Interviewer: The target is a bacterial HMA domain-containing protein: MDENCHIEPAQKNATVEERQTMDTVVLTVWGMGCPNCAARVRNSLLSLYGVIEAYVDHVFGMAQVVFNPELATVEALLLAVARAGNDGRHEYGAQLLR

The starting antibody Fv, numbered sequentially along each chain, is: VH: QVQLQQPGAELVKPGASVKLSCKASGYTFTLYLMHWVKQRPGRGLEWIGRINPRNDNTKYNEKFKSKATLTVDKPSSTAYMQLSSLTSEDSAVYYCARLFFVDDSGRDYWGQGTTVTVSS VL: QAVVTQESALTTSPGETVTLTCRSSTGAVTDRNLVNWVQEKPDHLFTGLIGGTSNRFPGVPARFSGSLIGNKAALTITGAQTEDEAIYFCALRHSFLWVFGGGTKLTVL

In silico complex, binder last:
């Protein structure tokens, strides 16, 4: 069902405050089976205040997140990945790689 | 559980420097910013600055930019603040803290504070 | 530089509802100020209560709630208890820096 639904990529213009300090992490992400899963995870990450950019690759099970660590924590990023599966049909998880 | 361990007291002379330590345990040290806060009796709290242990990036309150230097030692999960050119205005309790969560994904943790007394 | 102002002292009684406020010299307090509330008890025991205006940290009693009221941030204690006697600080993010208020001494009699 969900693999047949197109997920529109969110567009986010980070604020001046969000861009003031930047850090980058790479997460391992599991439970993604298709490009729509990657878009779902990407959109959830971008919905966090403090996340500037997110690049999600469902083939390698990875996400690269550019964020302001004064506004969002790595723990919040991990929870955002999990919340992308709150449709009752997907179960995503993540952990810090580097 | 999460602990931020600080020495209880430092007695120092005017004009000297002191390096305060903050040993973190119970969590992954490099995942969270470490903040430093000053408390003088009757004067509330002042934010000094913070350091990102992953990359050593620092930010300071302008009032403290020439007074405080923040560093970390990743292998020991220890944060440091050096205070230079001490005067009586630097007599205070200094806290390290994991602060300023914006949602319920985490919580603040405070060290017990180090009392710095600047006395001739 | 921004000045954050709190009531210097408030008195309440067990079971009463009390509201502490936090005002900014630069204008109305909004969600972008990322309001944090911290409780200090004797022997420098600090406990974070609220972050992001209204988000209660894990383990904090439900009687504590955070909000924006008018142009100020507010910490409301619904049904104050004697152990709530403490000093309460707010912190606001201004110009990419953090500013603490002077603290409110809450007495519960």
């Amino acid at each position: 069902m969900d693999e047949n639904c197109h997920i529109e990529p969110a567009q986010k213009n980070a604020t001046v405050e969000e861009r003031q300090t930047m850090d980058t992490v790479v997460l391992t992400v599991w439970g993604m089976g298709c490009p729509n899963c990657a878009a779902r995870v990407r959109n959830s990450l971008l919905s966090l205040y403090g996340v500037i950019e997110a690049y999600v690759d469902h083939v390698f099970g990875m996400a690269q997140v550019v964020f302001n660590p004064e506004l969002a924590t790595v723990e919040a990023l991990l929870l955002a990945v999990a919340r992308a599966g709150n449709d009752g049909r997907h179960e995503y998880g993540a952990q810090l790689l580097r | 559980q999460v602990q931020l361990q600080q020495p209880g007291a430092e007695l120092v002379k005017p004009g000297a420097s002191v390096k305060l330590s903050c040993k973190a345990s119970g969590y992954t040290f490099t995942l969270y910013l470490m903040h430093w806060v000053k408390q003088r009796p009757g004067r509330g709290l002042e934010w000094i600055g913070r350091i990102n242990p992953r990359n050593d990036n620092t930010k300071y309150n302008e009032k403290f930019k020439s007074k405080a230097t923040l560093t970390v030692d990743k292998p020991s999960s220890t944060a440091y603040m050096q205070l230079s050119s001490l005067t009586s205005e630097d007599s205070a309790v200094y806290y390290c803290a994991r602060l300023f969560f914006v949602d319920d994904s985490g919580r603040d943790y405070w060290g017990q504070g180090t009392t710095v007394t600047v006395s001739s | 530089q921004a000045v954050v102002t709190q009531e210097s002292a408030l008195t309440t009684s067990p079971g009463e509802t009390v509201t502490l406020t936090c005002r900014s010299s630069t204008g109305a307090v909004t969600d972008r100020n990322l309001v944090n509330w911290v409780q200090e008890k004797p022997d420098h025991l600090f406990t974070g209560l609220i972050g992001g205006t209204s988000n209660r940290f894990p383990g904090v009693p439900a009687r504590f709630s955070g909000s924006l009221i008018g142009n100020k941030a507010a910490l409301t204690i619904t049904g104050a208890q004697t152990e709530d006697e403490a000093i309460y600080f707010c912190a606001l993010r201004h110009s990419f820096l953090w500013v603490f208020g002077g603290g409110t001494k809450l007495t519960v009699l």

Designer: All structures and binding outcomes here are computed, not measured.

Interviewer: The first step pairs VH Arg50Tyr with VL Leu34Phe. The arginine forms a salt bridge with target Glu70, and the leucine grazes target Leu71. What happens to affinity?

Designer: Predicted affinity rises, making this the current lead. VH Tyr50 hydrogen-bonds to and lies against target Glu70, while VL Phe34 meets target Tyr49 and Leu71. Elsewhere, VH Asn55 gains a hydrogen bond to target Asp23 and VH Val102 reaches target Leu71, though VH Lys59 loses its bond to target Thr21. The rings probably improve packing, but neither mutation can take sole credit.

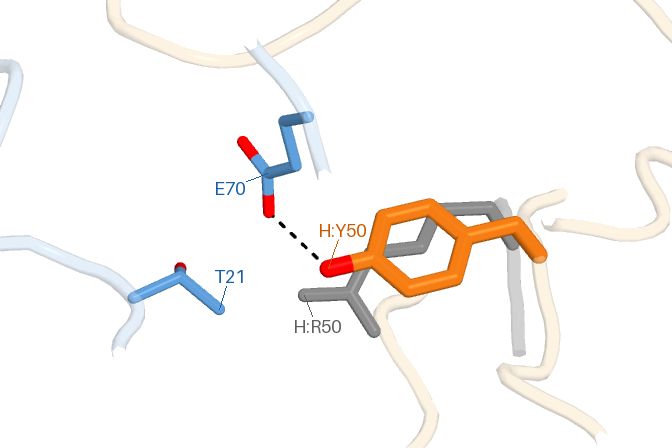
VH Arg50Tyr near target Thr21 and Glu70, with the old side chain gray, the new one orange and target residues blue. The close-ups each come from a single predicted structure, whose polar contacts are dashed; the text follows the consensus of the predictions, so the two can differ.

Interviewer: VH Tyr32 brushes target Glu75, while VH Arg54 pairs with target Asp23 and hydrogen-bonds to the target's Thr24 backbone. Is VH Tyr32Asn with VH Arg54Tyr expected to keep, gain or lose binding?

Designer: It is likely to lose a great deal. No reliable bound arrangement emerges, so the missing positive charge is only a suspect.

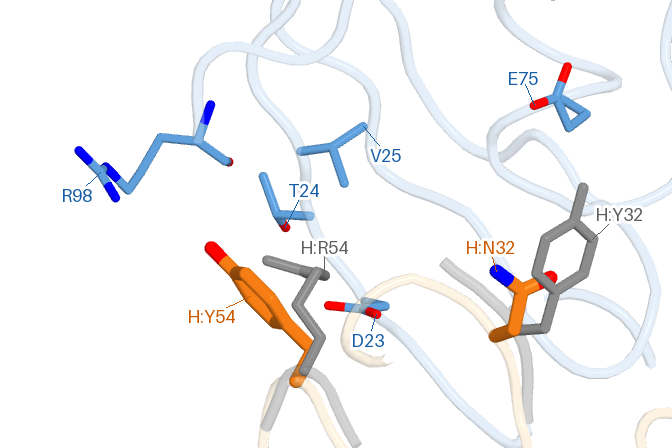
VH Arg54Tyr and Tyr32Asn, overlaid on the earlier pose, near target Asp23, Thr24 and Glu75.

Interviewer: True or false: VH Tyr50Gly, replacing the tyrosine bonded to target Glu70, would boost affinity.

Designer: False; predicted affinity goes down. Glycine makes no lasting contact, and the return of the bond between VH Lys59 and target Thr21 apparently cannot compensate.

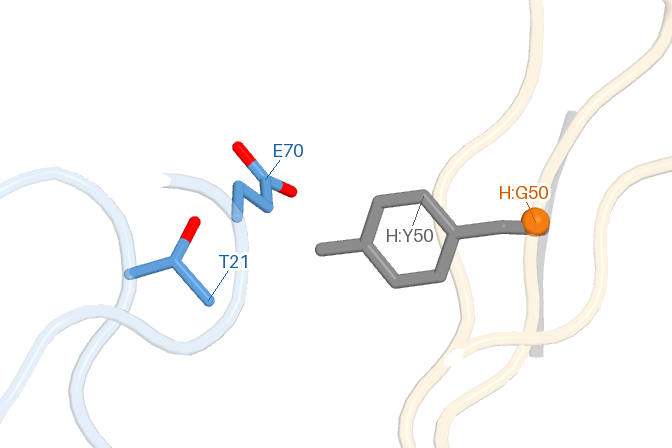
VH Tyr50Gly near target Thr21 and Glu70.

Interviewer: VL Phe96 rests against target Glu17 and Gln20. Does VL Phe96Ser leave the target bound more firmly?

Designer: No, about as firmly in the prediction, so the current lead keeps phenylalanine. Serine hydrogen-bonds to target Gln20, and VH Lys59 regains target Thr21. This polar patch seems to accept either packing or hydrogen bonding.

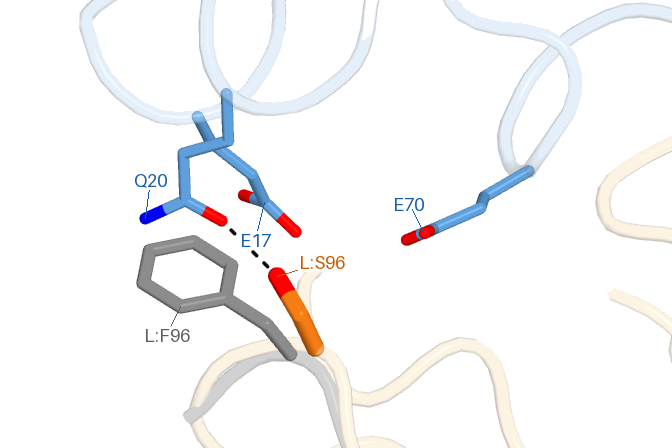
VL Phe96Ser near target Glu17, Gln20 and Glu70.

Interviewer: VH Leu31 touches target Val74. Does VH Leu31Phe bring stronger binding than the current lead's?

Designer: Yes, stronger binding is predicted, and the mutation is carried forward. Phenylalanine contacts target Val74, Leu78 and Leu96, and its backbone hydrogen-bonds to that of Val74. The larger side chain probably buries more of this hydrophobic patch.

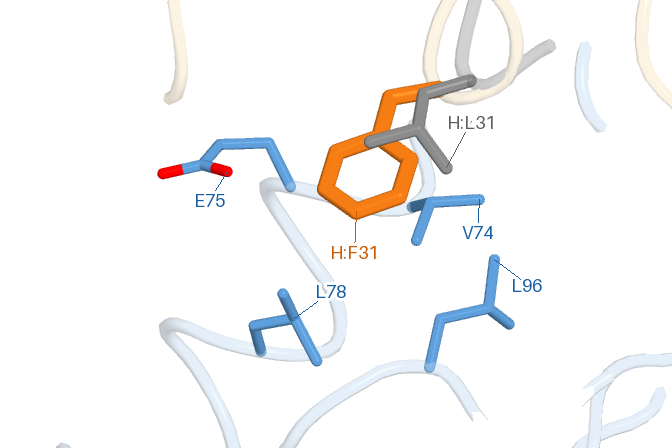
VH Leu31Phe near target Val74, Leu78 and Leu96.

Interviewer: VH Tyr32 now lies against target Thr73 and Glu75. What happens to affinity with VH Tyr32Arg?

Designer: Computed affinity falls sharply. Arginine keeps both contacts and adds a salt bridge to target Glu75, so the contacts don't explain the loss. Possibly the charge pair fails to repay the cost of shedding water and immobilizing a flexible side chain.

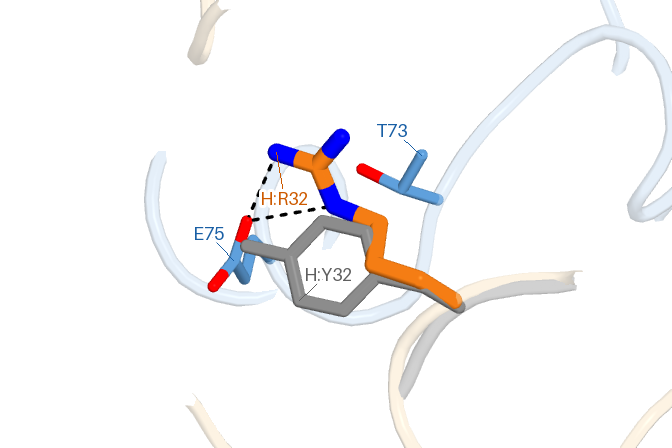
VH Tyr32Arg near target Thr73 and Glu75.

Interviewer: Suppose VH Tyr32Arg comes with VL Phe34Asn, which replaces a ring touching target Tyr49. Should that keep, gain or lose binding?

Designer: It is likely to lose binding against the current lead. Arginine again pairs with target Glu75, but asparagine finds no stable partner. VH Phe31 loses its backbone bond, and VH Val102 and Ser105 leave target Leu71 and Ala76. Why the drop is milder than with arginine alone is unclear.

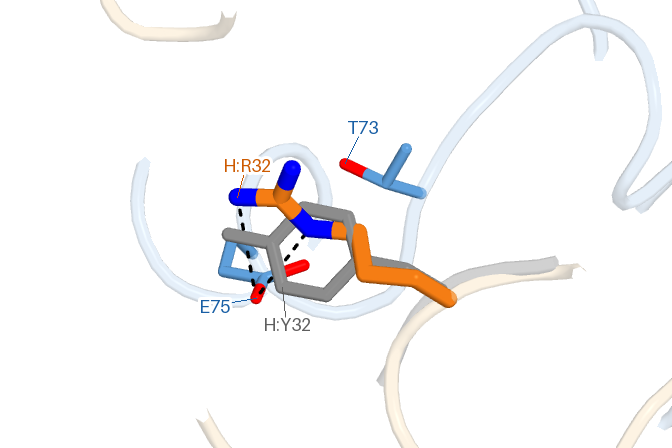
VH Tyr32Arg in the double mutant, near target Thr73 and Glu75.

Interviewer: VH Tyr50 bonds to target Glu70, while VL Arg93 forms salt bridges with target Glu17 and Glu70 and touches Leu71. True or false: VH Tyr50Leu with VL Arg93Tyr would boost affinity.

Designer: False; modelled affinity goes far down. Leucine only leans on target Glu70, while the new tyrosine hydrogen-bonds to it and touches target Glu17. These acidic residues plausibly miss their positive partner, though the two mutations' effects can't be separated.

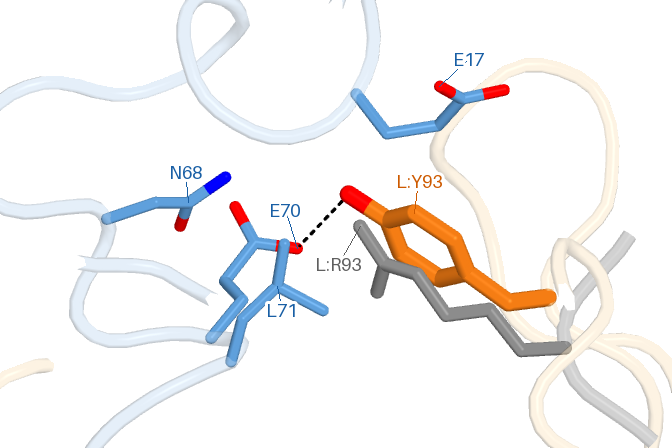
VL Arg93Tyr near target Glu17, Glu70 and Leu71.

Interviewer: VH Arg54 engages target Asp23, Thr24 and Val25, and VH Asn55 bonds to the same aspartate. I'm curious whether VH Arg54Lys with VH Asn55Leu holds the target more firmly.

Designer: No, much less firmly, by prediction. Lysine preserves the salt bridge and backbone bond, but leucine merely skims target Met22. VH Phe31 also loses target Val74 and Leu78, although VH Ser105 gains contacts. The disturbance seems to spread beyond the mutated CDR-H2 loop.

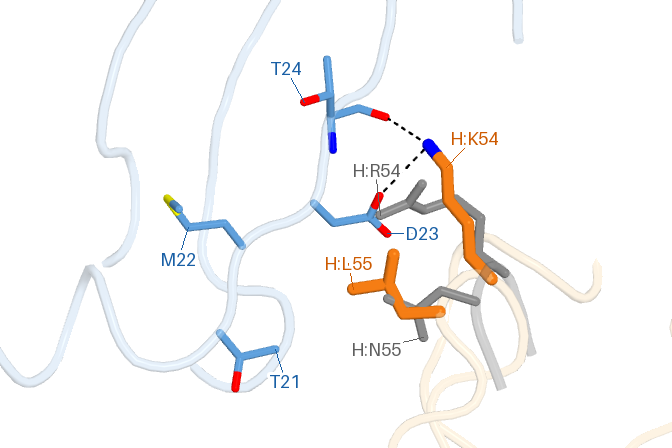
VH Arg54Lys and Asn55Leu near target Met22, Asp23 and Thr24, with the old binder overlaid on the new pose.

Interviewer: Does VH Arg54Phe alone, replacing that same partner of target Asp23, bring stronger binding?

Designer: No, predicted binding weakens greatly. The ring settles against target Val25, Leu96 and Arg98, but the salt bridge and backbone bond vanish, along with some packing elsewhere. Nonpolar contact appears a poor substitute for arginine's polar interactions here.

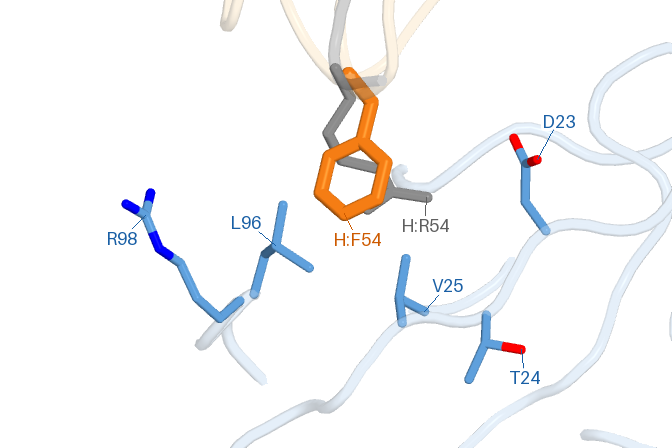
VH Arg54Phe near target Asp23, Val25, Leu96 and Arg98.

Interviewer: VH Asn55 bonds to target Asp23, and VH Val102 in CDR-H3 touches target Leu71. What happens to affinity with VH Asn55Glu and VH Val102Met?

Designer: Expected affinity falls steeply, and the complex cannot be modelled with confidence. Glutamate might repel target Asp23, or methionine might crowd its surroundings, but both are guesses.

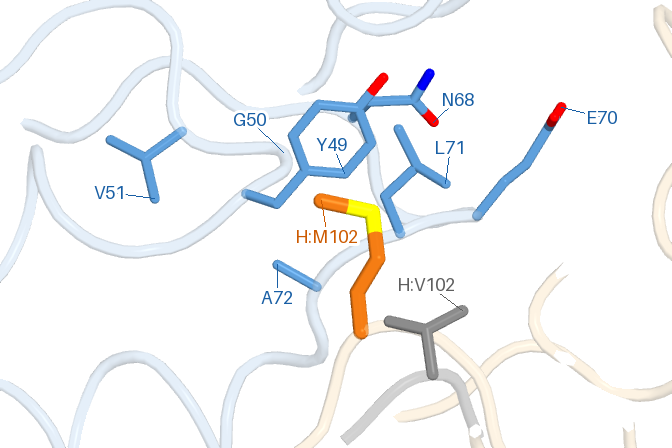
VH Val102Met, overlaid on the earlier pose, near target Tyr49, Glu70 and Leu71.

Interviewer: VH Asn55Gly with VL Arg93Pro changes partners of target Asp23 and of target Glu17, Glu70 and Leu71. Is binding expected to be kept, gained or lost?

Designer: Likely lost, by a wide margin, with no dependable structure to inspect. Neither replacement offers a polar side chain, and both could alter loop shape.

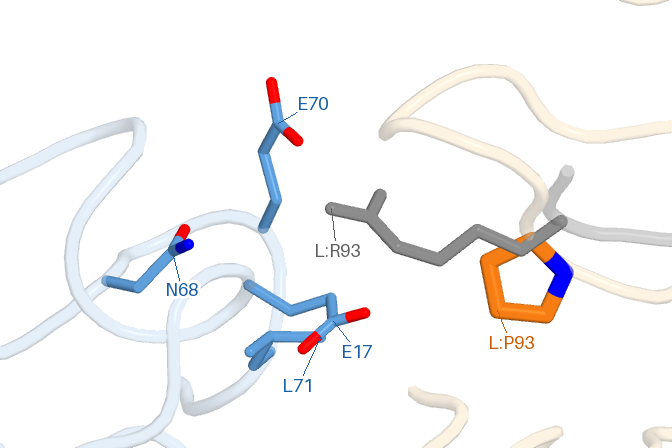
VL Arg93Pro near target Glu17, Glu70 and Leu71.

Interviewer: VH Leu33 sits against target Pro69 and Glu70, and VH Arg54 pairs with target Asp23. True or false: VH Leu33Thr with VH Arg54Tyr would boost affinity.

Designer: False; predicted affinity drops heavily, and the antibody's placement is uncertain. Losing arginine may be enough, judging by VH Arg54Phe, so threonine's share is unknown.

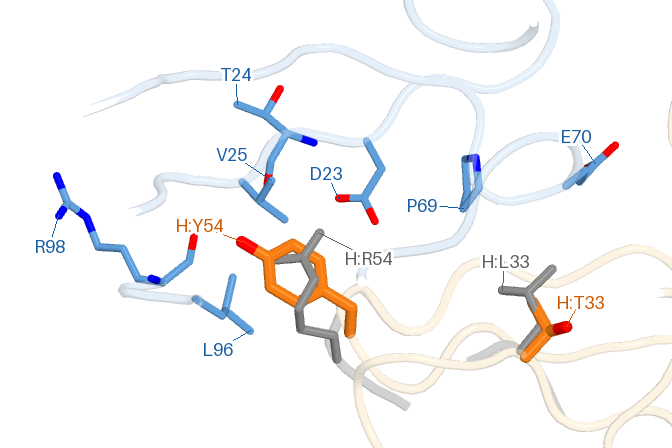
VH Arg54Tyr and Leu33Thr, overlaid on the earlier pose, near target Asp23, Pro69 and Glu70.

Interviewer: VH Tyr50 both packs against and hydrogen-bonds to target Glu70. Does VH Tyr50Asn leave the target bound more firmly?

Designer: No, less firmly in the model. Asparagine hardly reaches the glutamate. Together with the glycine result, this suggests that the position needs reach as well as polarity.

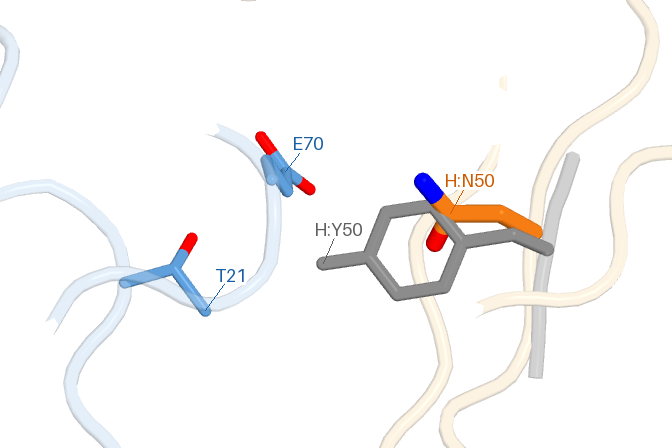
VH Tyr50Asn near target Thr21 and Glu70.

Interviewer: VH Arg54Tyr with VL Phe34Trp changes the residues meeting target Asp23 and Tyr49, respectively. Does stronger binding result?

Designer: No, computed binding weakens severely, and no trustworthy complex emerges. That fits the other arginine replacements at this position and says little about tryptophan itself.

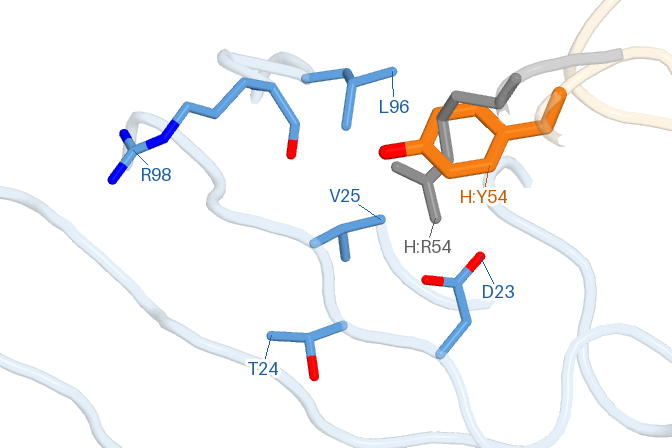
VH Arg54Tyr near target Asp23, Thr24 and Val25.

Interviewer: VH Leu33 contacts target Pro69 and Glu70, and VH Asp104 forms a salt bridge with target Arg83. What happens to affinity with VH Leu33Val and VH Asp104Ile?

Designer: Predicted affinity falls. Valine retains only target Pro69, isoleucine has no consistent contact, and VH Ser105 slips off target Ala76. Reduced packing and the lost charge pair may both contribute.

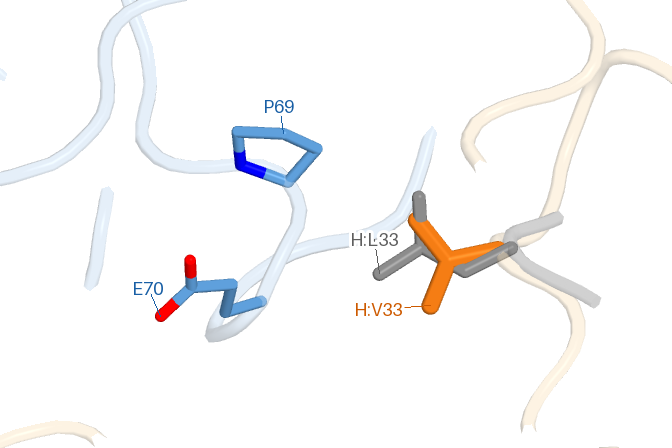
VH Leu33Val near target Pro69 and Glu70.

Interviewer: Which design comes out best overall?

Designer: The one carrying VH Leu31Phe, VH Arg50Tyr and VL Leu34Phe. It is predicted to bind far better than the start, with a confidently modelled interface: VH: QVQLQQPGAELVKPGASVKLSCKASGYTFTFYLMHWVKQRPGRGLEWIGYINPRNDNTKYNEKFKSKATLTVDKPSSTAYMQLSSLTSEDSAVYYCARLFFVDDSGRDYWGQGTTVTVSS VL: QAVVTQESALTTSPGETVTLTCRSSTGAVTDRNFVNWVQEKPDHLFTGLIGGTSNRFPGVPARFSGSLIGNKAALTITGAQTEDEAIYFCALRHSFLWVFGGGTKLTVL

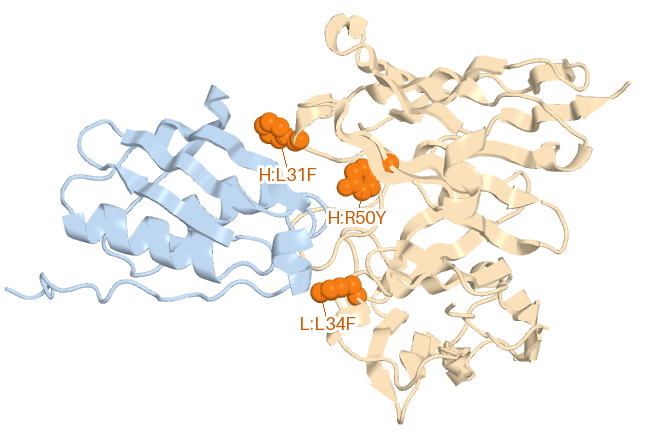
The final complex, with the target pale blue, the binder pale orange and side chains that differ from the start as orange spheres.

Interviewer: What does this target want from a binder?

Designer: The predictions favor aromatic packing: VH Phe31 on target Val74, Leu78 and Leu96, VH Tyr32 on target Thr73 and Glu75, and VL Phe34 on target Tyr49. They also favor positive charges and hydrogen-bond donors around particular acids: VH Arg54, Asn52 and Asn55 at target Asp23, VH Tyr50 and Lys59 at target Glu70, and VL Arg93 between target Glu17 and Glu70. VH Leu33 and Asp104 seem worth keeping, though that evidence comes from paired mutations, while VL position 96 tolerates serine.

They disfavor an aromatic ring at VH 54, short side chains at VH 50 and arginine at VH 32, where even an added salt bridge comes with much weaker predicted binding.